User: The site on this peptide deformylase, from an unclassified Agarivorans, is mostly beta strand, with greasy side chains lying among charged ones. How can a minibinder cover the nonpolar surface while satisfying the polar groups?

Target: MRPANISIQPLTLATYPDPVLKQVAGLVRFPLNEQELAWIERLRFTMLDAQGVGIAAPQAGKSWQLMIVASKANQRYPDAPNLPAFEICNPKIVAYSEQQELGWEGCLSVPGKRAKIARASEIMLRYQNVQGEYLEARYSGFVARIIQHEYDHLQGICIVERVPDAACLISEQDYQQQFMPQ

Starting binder: MIVIDFDKFLKLSPEEQKEAFKPFLEHFRKFLSGDSSDDDDFPEVFRFKKPEDMTDEEFEELLDRMFEALLQ

Predicted starting complex, target first:
Amino acid sequence: MRPANISIQPLTLATYPDPVLKQVAGLVRFPLNEQELAWIERLRFTMLDAQGVGIAAPQAGKSWQLMIVASKANQRYPDAPNLPAFEICNPKIVAYSEQQELGWEGCLSVPGKRAKIARASEIMLRYQNVQGEYLEARYSGFVARIIQHEYDHLQGICIVERVPDAACLISEQDYQQQFMPQ
Amino acid sequence: MIVIDFDKFLKLSPEEQKEAFKPFLEHFRKFLSGDSSDDDDFPEVFRFKKPEDMTDEEFEELLDRMFEALLQ
């Protein structure tokens, strides 16, 4: 855990079924101003403070086509590969691999729960960076899983809608007892 | 990073456009076949440089049409 700077406070997280999580988010318009950039930095801090590997702007109450992705091993995801945080604006998954993988996902907006979710093993993602430049790249594995999870939030979808029924959501305690060593 | 400058790209002949887009097409073909996962710890990024006189919406539509043409 890292202590917060006294001038930086985490944003308040929305929880399912808050309306901001259930709507299609609005486009990011460029250039970003100073207040918008500062808000994005608060979003990053909010993710890191909560030991998240990704966060979508709607989860912090802003209906914006923006996510931050970071992968770092932590208590919630001890096997996560290391990837420096980066911002993804106005994303579009332009192709999904046919191959899917089941994997465990937690969600900051569905606290205390985890679910095993099928995701494409690889995606082709088009997006803009915070400078508004158009980028396209292939992502795979755990990073592809994070991106697809956060992309859902931008489309108004939570993992609650990705399971066949609510019993597929197990408690964090049960998950840790069954799947995480000591 | 590979940059495709669309202001210049759109002025090319069809044969020149095919050659300029070939690295992206080869990358995309590897994606569809599932061949490339082991080589890409850090994915190669393509940057599509938008013409200054085109709106973001117009450019998105152009990219969508080009990508749909590639998908068969």
């Amino acid at each position: 855990m890292r202590p917060a700077n006294i001038s930086i406070q985490p944003l308040t997280l929305a929880t399912y079924p808050d309306p901001v999580l259930k709507q299609v988010a609005g486009l990011v318009r460029f250039p970003l101003n100073e207040q918008e950039l500062a808000w994005i930095e608060r979003l990053r801090f909010t993710m890191l403070d909560a030991q998240g590997v990704g966060i979508a702007a709607p989860q912090a109450g802003k209906s914006w086509q923006l996510m931050i992705v970071a992968s770092k091993a932590n208590q919630r995801y001890p096997d996560a590969p290391n990837l420096p945080a980066f911002e993804i604006c106005n994303p579009k998954i332009v192709a999904y691999s046919e191959q899917q993988e089941l994997g465990w996902e937690g969600c900051l907006s569905v606290p205390g729960k985890r679910a095993k979710i099928a995701r494409a093993s690889e995606i082709m993602l088009r997006y803009q960076n915070v400078q508004g430049e158009y980028l396209e790249a292939r992502y795979s594995g755990f990073v592809a899983r994070i991106i697809q999870h956060e992309y859902d939030h931008l489309q108004g979808i939570c993992i609650v809608e990705r399971v066949p029924d609510a019993a597929c959501l197990i408690s964090e305690q049960d998950y840790q007892q069954q799947f995480m060593p000591q | 990073m590979i940059v495709i400058d669309f202001d210049k790209f759109l002025k090319l002949s069809p044969e020149e456009q095919k050659e300029a887009f070939k690295p992206f097409l080869e990358h995309f073909r590897k994606f569809l076949s599932g061949d490339s996962s082991d080589d890409d710890d850090f994915p190669e990024v393509f940057r599509f440089k938008k013409p200054e006189d085109m709106t973001d919406e117009e450019f998105e539509e152009l990219l969508d049409r080009m990508f749909e043409a590639l998908l068969q």

Model: The starting design pairs a strand with the target's backbone at Y134 and E136, and lays two helices across the neighboring side chains. All structures and binding effects here are computed, not measured. Every replacement is in the binder, and each mutant is compared with the parent, the best design so far.

User: What do F46M and R47Q do together?

Model: They are predicted to impair binding. M46 keeps the backbone hydrogen bond to target E136, and Q47 still lies against target E133 and L135, but neutral glutamine cannot form arginine's salt bridge to E133. That may contribute, though the replacements are not separated here. The parent stays.

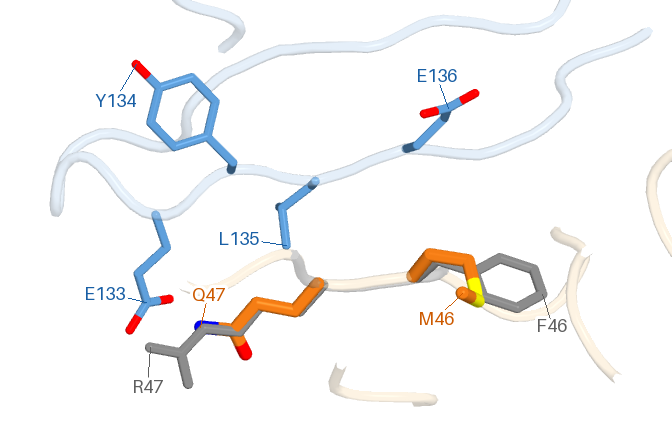
R47Q and F46M near target E133, Y134, L135 and E136, with old side chains gray, new ones orange and the target's residues blue. Each close-up shows one of several predicted models, with close polar atoms joined by dashes; the text goes by what most predictions agree on, which may be fewer bonds.

User: What about K50E, in a loop?

Model: The predicted effect is strongly negative. K50 only grazes target Y134, yet reversing its charge leaves no reliable binding pose. So slight a contact does not explain the result.

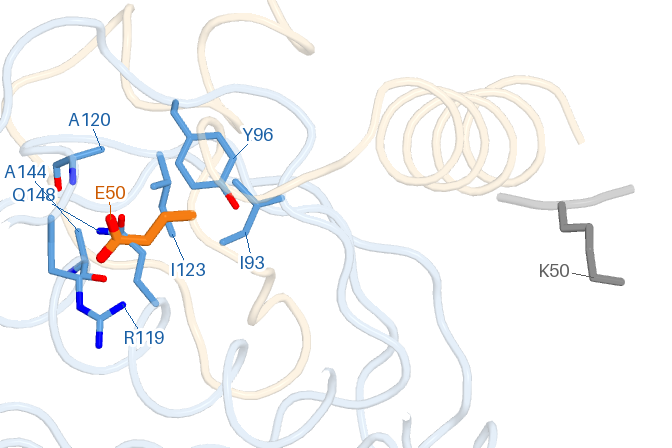
K50E overlaid on the parent's pose, with target residues including I93, Y96 and R119.

User: And D40E with F46M?

Model: This pair is predicted to diminish binding. Loop residue 40 has no lasting target contact either way, and M46 retains its backbone bond. F46M appears in both this mutant and the first, hinting that phenylalanine suits the strand better, without isolating its effect.

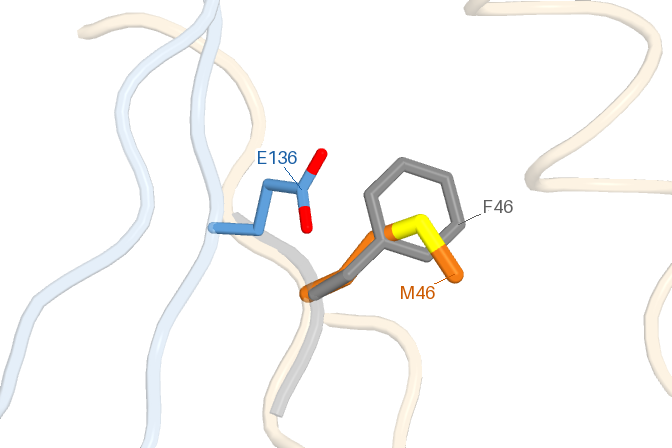
F46M beside target E136.

User: How does D40Q fare?

Model: Predicted binding is essentially unchanged. Neither residue steadily engages the target, so this negative charge seems dispensable. The parent keeps D40.

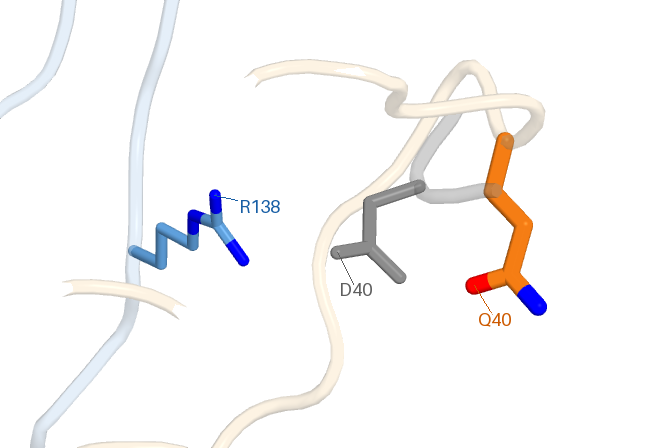
D40Q near target R138.

User: What happens with E44L?

Model: The predicted effect is neutral, and it is not adopted. Leucine, like the loop glutamate, merely brushes target E136, A137 and R138, so it probably buries little extra surface.

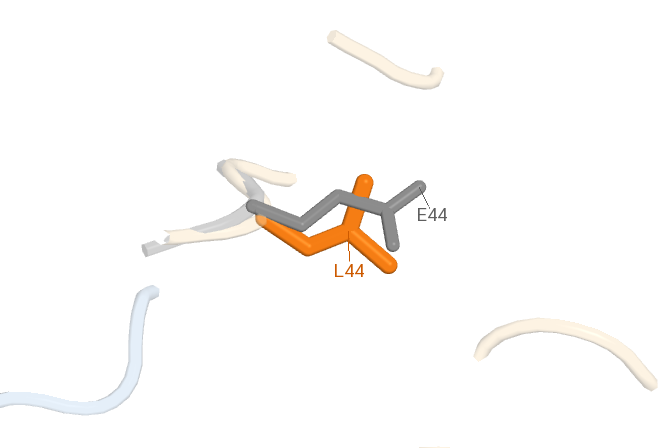
E44L, with no target residue close enough to draw.

User: And F48V, in the strand?

Model: It is predicted to destabilize the complex severely. The backbone hydrogen bond to target Y134 survives, but short valine loses the ring's packing against target E136. Strand pairing apparently needs side-chain support.

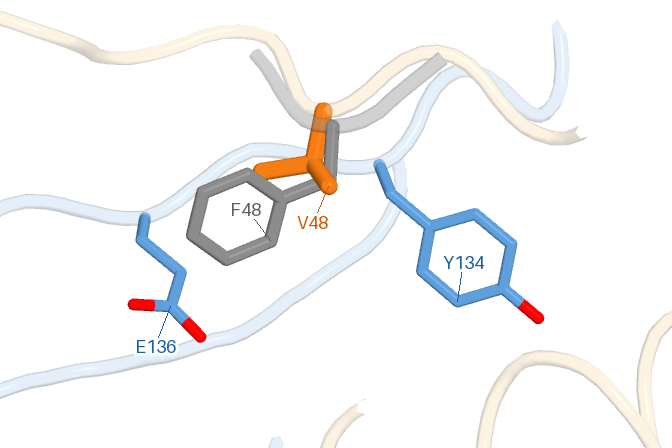
F48V beside target Y134 and E136.

User: What does H27V do?

Model: It is predicted to improve binding, and this mutant becomes the parent. On the binder's second helix, histidine rests against target M124, whereas valine meets target R138. A small nonpolar group may suit the hydrocarbon stretch of that arginine.

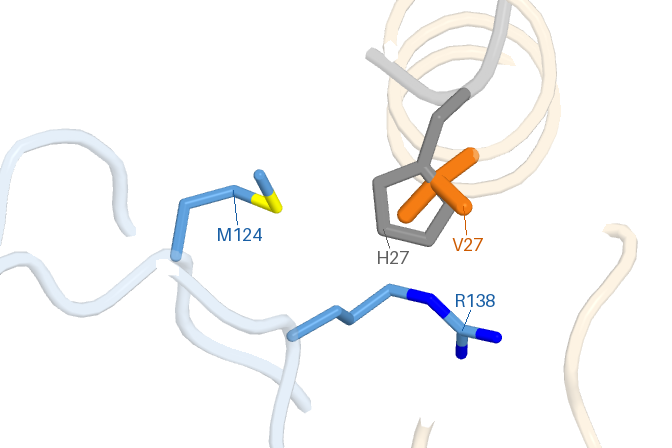
H27V with target M124 and R138.

User: How about F31S with F46W?

Model: Together they are predicted to impair binding greatly, with no trustworthy pose. In the parent, helical F31 nestles among target A95, Y96, S97, E122, I123, M124 and R138. Serine could hardly fill that space, but the bulkier tryptophan in the strand may also be responsible.

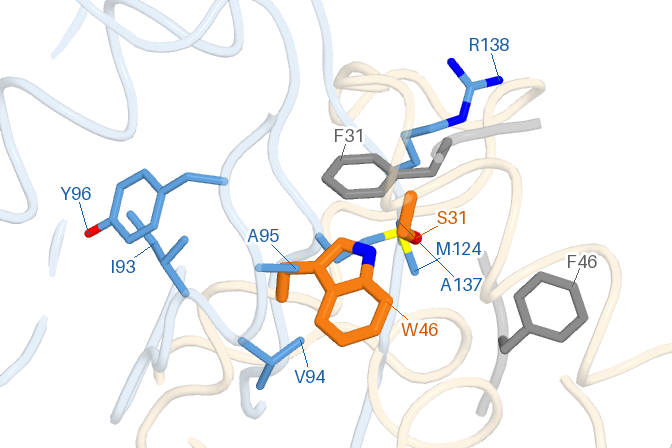
F31S and F46W overlaid on the parent's pose, with target residues including A95, Y96, M124 and R138.

User: And F67Y, on the third helix?

Model: Predicted binding hardly changes. Tyrosine keeps the contact with target V94, gives up A95, and gains packing and a hydrogen bond with target E136. Gains and losses, including some elsewhere, seem to cancel. F67 stays.

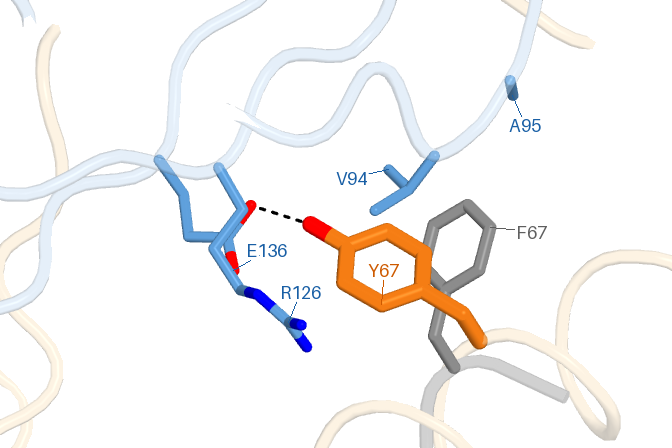
F67Y among target V94, A95, R126 and E136.

User: What does K50Y do?

Model: It is predicted to diminish binding sharply, even though tyrosine lies against target Y134, which lysine scarcely reaches. With glutamate also faring poorly, lysine's positive charge or its role in the loop may matter, but the contacts do not show why.

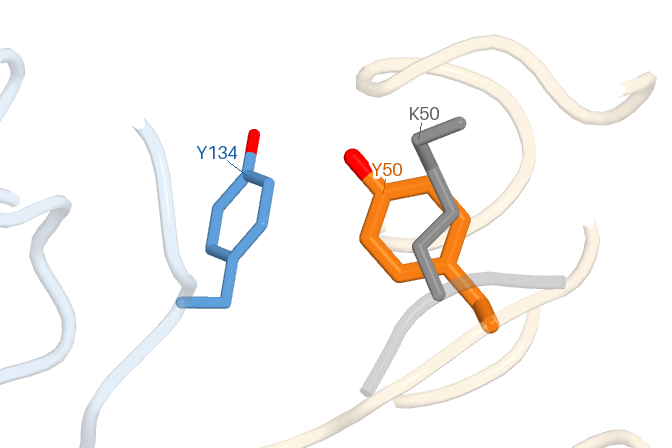
K50Y beside target Y134.

User: What about P43S with L63E?

Model: The predicted effect is large and negative. Serine trades the loop proline's packing on target Y139 for hydrogen bonds and packing with target R138. On the third helix, E63 gains a salt bridge to target R126 but sits close to negatively charged target E136. Repulsion, a looser loop or both could outweigh the new bonds.

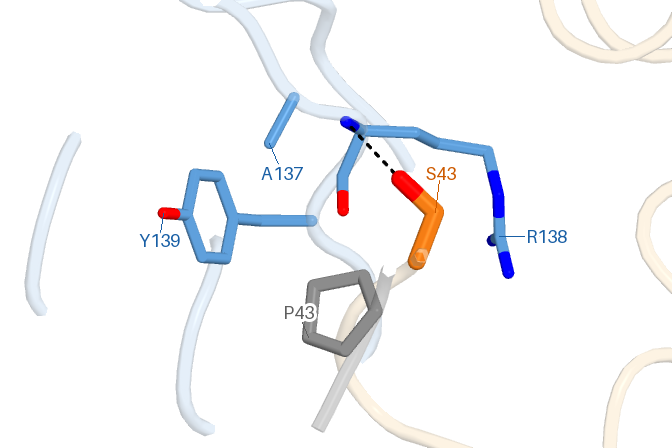
P43S near target A137, R138 and Y139.

User: And F31Y with E60R?

Model: These are predicted to destabilize the complex greatly, and no dependable pose emerges. One adds a hydroxyl to the closely surrounded F31 ring. The other reverses the charge of helical E60, which hydrogen-bonds to target Y134 in the parent. Either could be at fault.

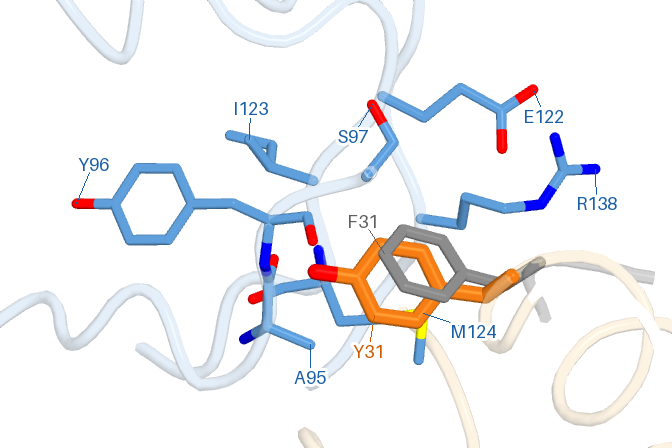
F31Y overlaid on the parent's pose, with target residues including A95, Y96, M124 and R138.

User: How do R47K and F67W fare?

Model: They are predicted to boost binding, and both pass into the new parent. Lysine preserves the salt bridge to target E133 and the packing on L135. Tryptophan spans target V94, M124 and E136 and hydrogen-bonds to E136, which suits a patch that is part greasy and part polar. This mutant alone cannot divide the credit.

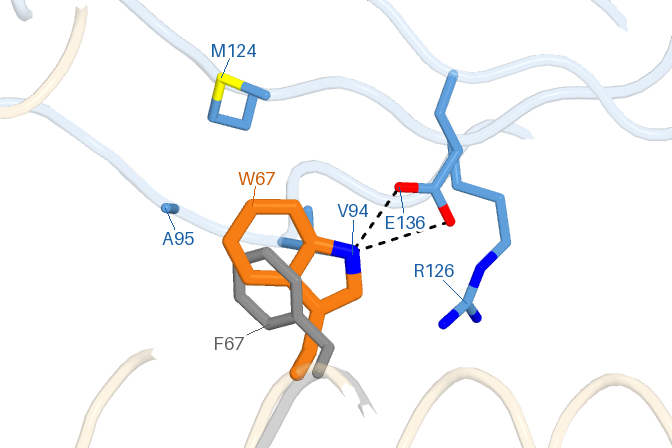
F67W among target V94, A95, M124, R126 and E136.

User: What about S37P with W67Y?

Model: The pair is predicted to impair binding. Loop residue 37 gains a contact with target R138. Tyrosine keeps the hydrogen bond to target E136 but loses V94 and M124, so reduced nonpolar coverage is a possible cause, though the proline may contribute.

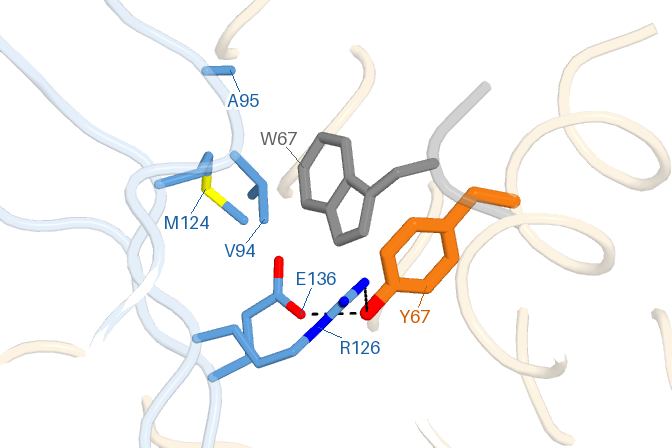
W67Y near target V94, A95, M124, R126 and E136.

User: And S36P?

Model: Its predicted effect is heavily negative. Serine lightly touches target E122, R138 and S140, while proline skims only E122. The pose shifts, and binder V27 and D56 lose their packing on target R138 and Y134. Proline's rigid backbone may misdirect the loop.

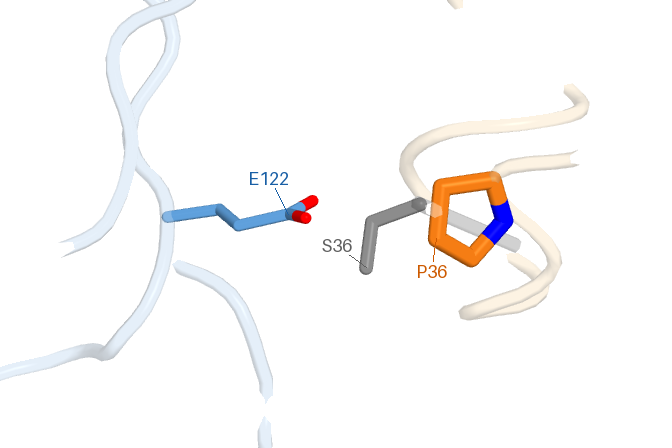
S36P near target E122, with the old binder overlaid on the new pose.

User: What does F31Y do alone?

Model: It is predicted to destabilize the complex drastically, leaving no credible pose. The hydroxyl is therefore enough, without E60R. The site around target Y96, I123 and M124 seems to fit phenylalanine closely, with little tolerance for an added polar group.

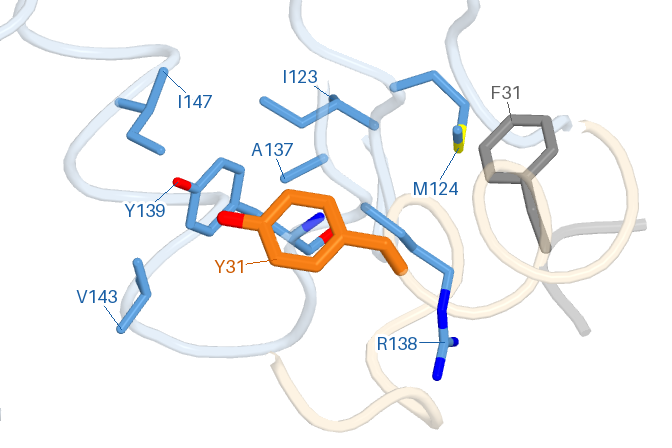
F31Y overlaid on the parent's pose, with target residues including I123, M124, R138 and Y139.

User: How about F24Y with D56S?

Model: They are predicted to diminish binding greatly, and the pose becomes uncertain. In the parent, F24 on the second helix covers target M124, and D56 on the third touches target Y134. A hydroxyl beside methionine could be costly, as could losing the aspartate, but neither is isolated.

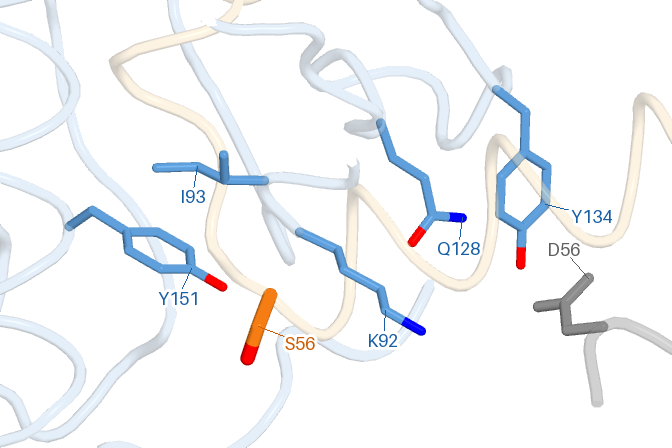
D56S overlaid on the parent's pose, with target residues including K92, Q128 and Y134.

User: And W67Y alone?

Model: The predicted effect is negative. Tyrosine retains target V94 and the hydrogen bond to E136 but does not reach M124. Since tyrosine earlier matches phenylalanine, this suggests that the larger indole's coverage matters more than the hydrogen bond alone. W67 stays.

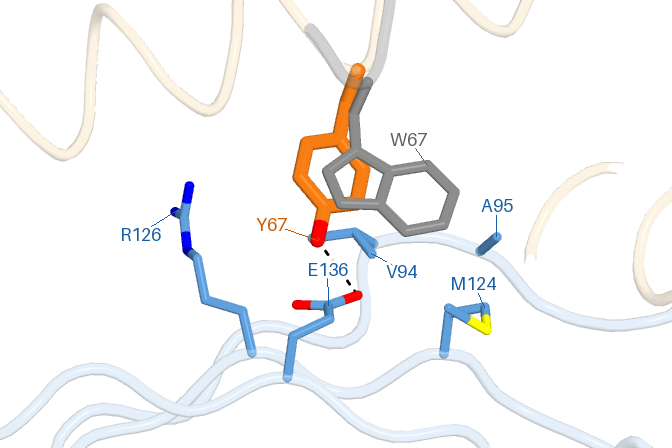
W67Y among target V94, A95, M124, R126 and E136.

User: Which design is best overall?

Model: The one carrying H27V, R47K and F67W, which is predicted to bind far better than the start, with a confidently modelled interface.

Final binder: MIVIDFDKFLKLSPEEQKEAFKPFLEVFRKFLSGDSSDDDDFPEVFKFKKPEDMTDEEFEELLDRMWEALLQ

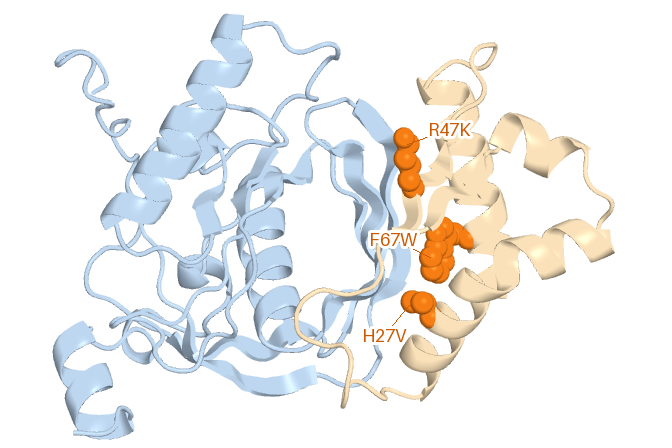
The final complex, with the target pale blue, the binder pale orange and the side chains changed by H27V, R47K and F67W as orange spheres.

User: So what does this target want from a binder?

Model: The predictions favor a strand paired through binder F46 and F48 to the backbone of target E136 and Y134, with F48's ring supporting it. Around that, they favor phenylalanine at 31 by target Y96 and M124, small nonpolar valine at 27 against target R138, and tryptophan at 67 across target V94, M124 and E136. The best design also keeps F24 on target M124 and complementary charges: K47 for target E133, and D64 for target K92 and R126.

They disfavor a hydroxyl on the ring at 31, shrinking F48, proline at 36, and replacing K50 with glutamate or tyrosine. An acid at 63, near target E136, is suspect, though seen only alongside another replacement. Positions 40 and 44 appear more forgiving, and extra contacts alone do not ensure better predicted binding.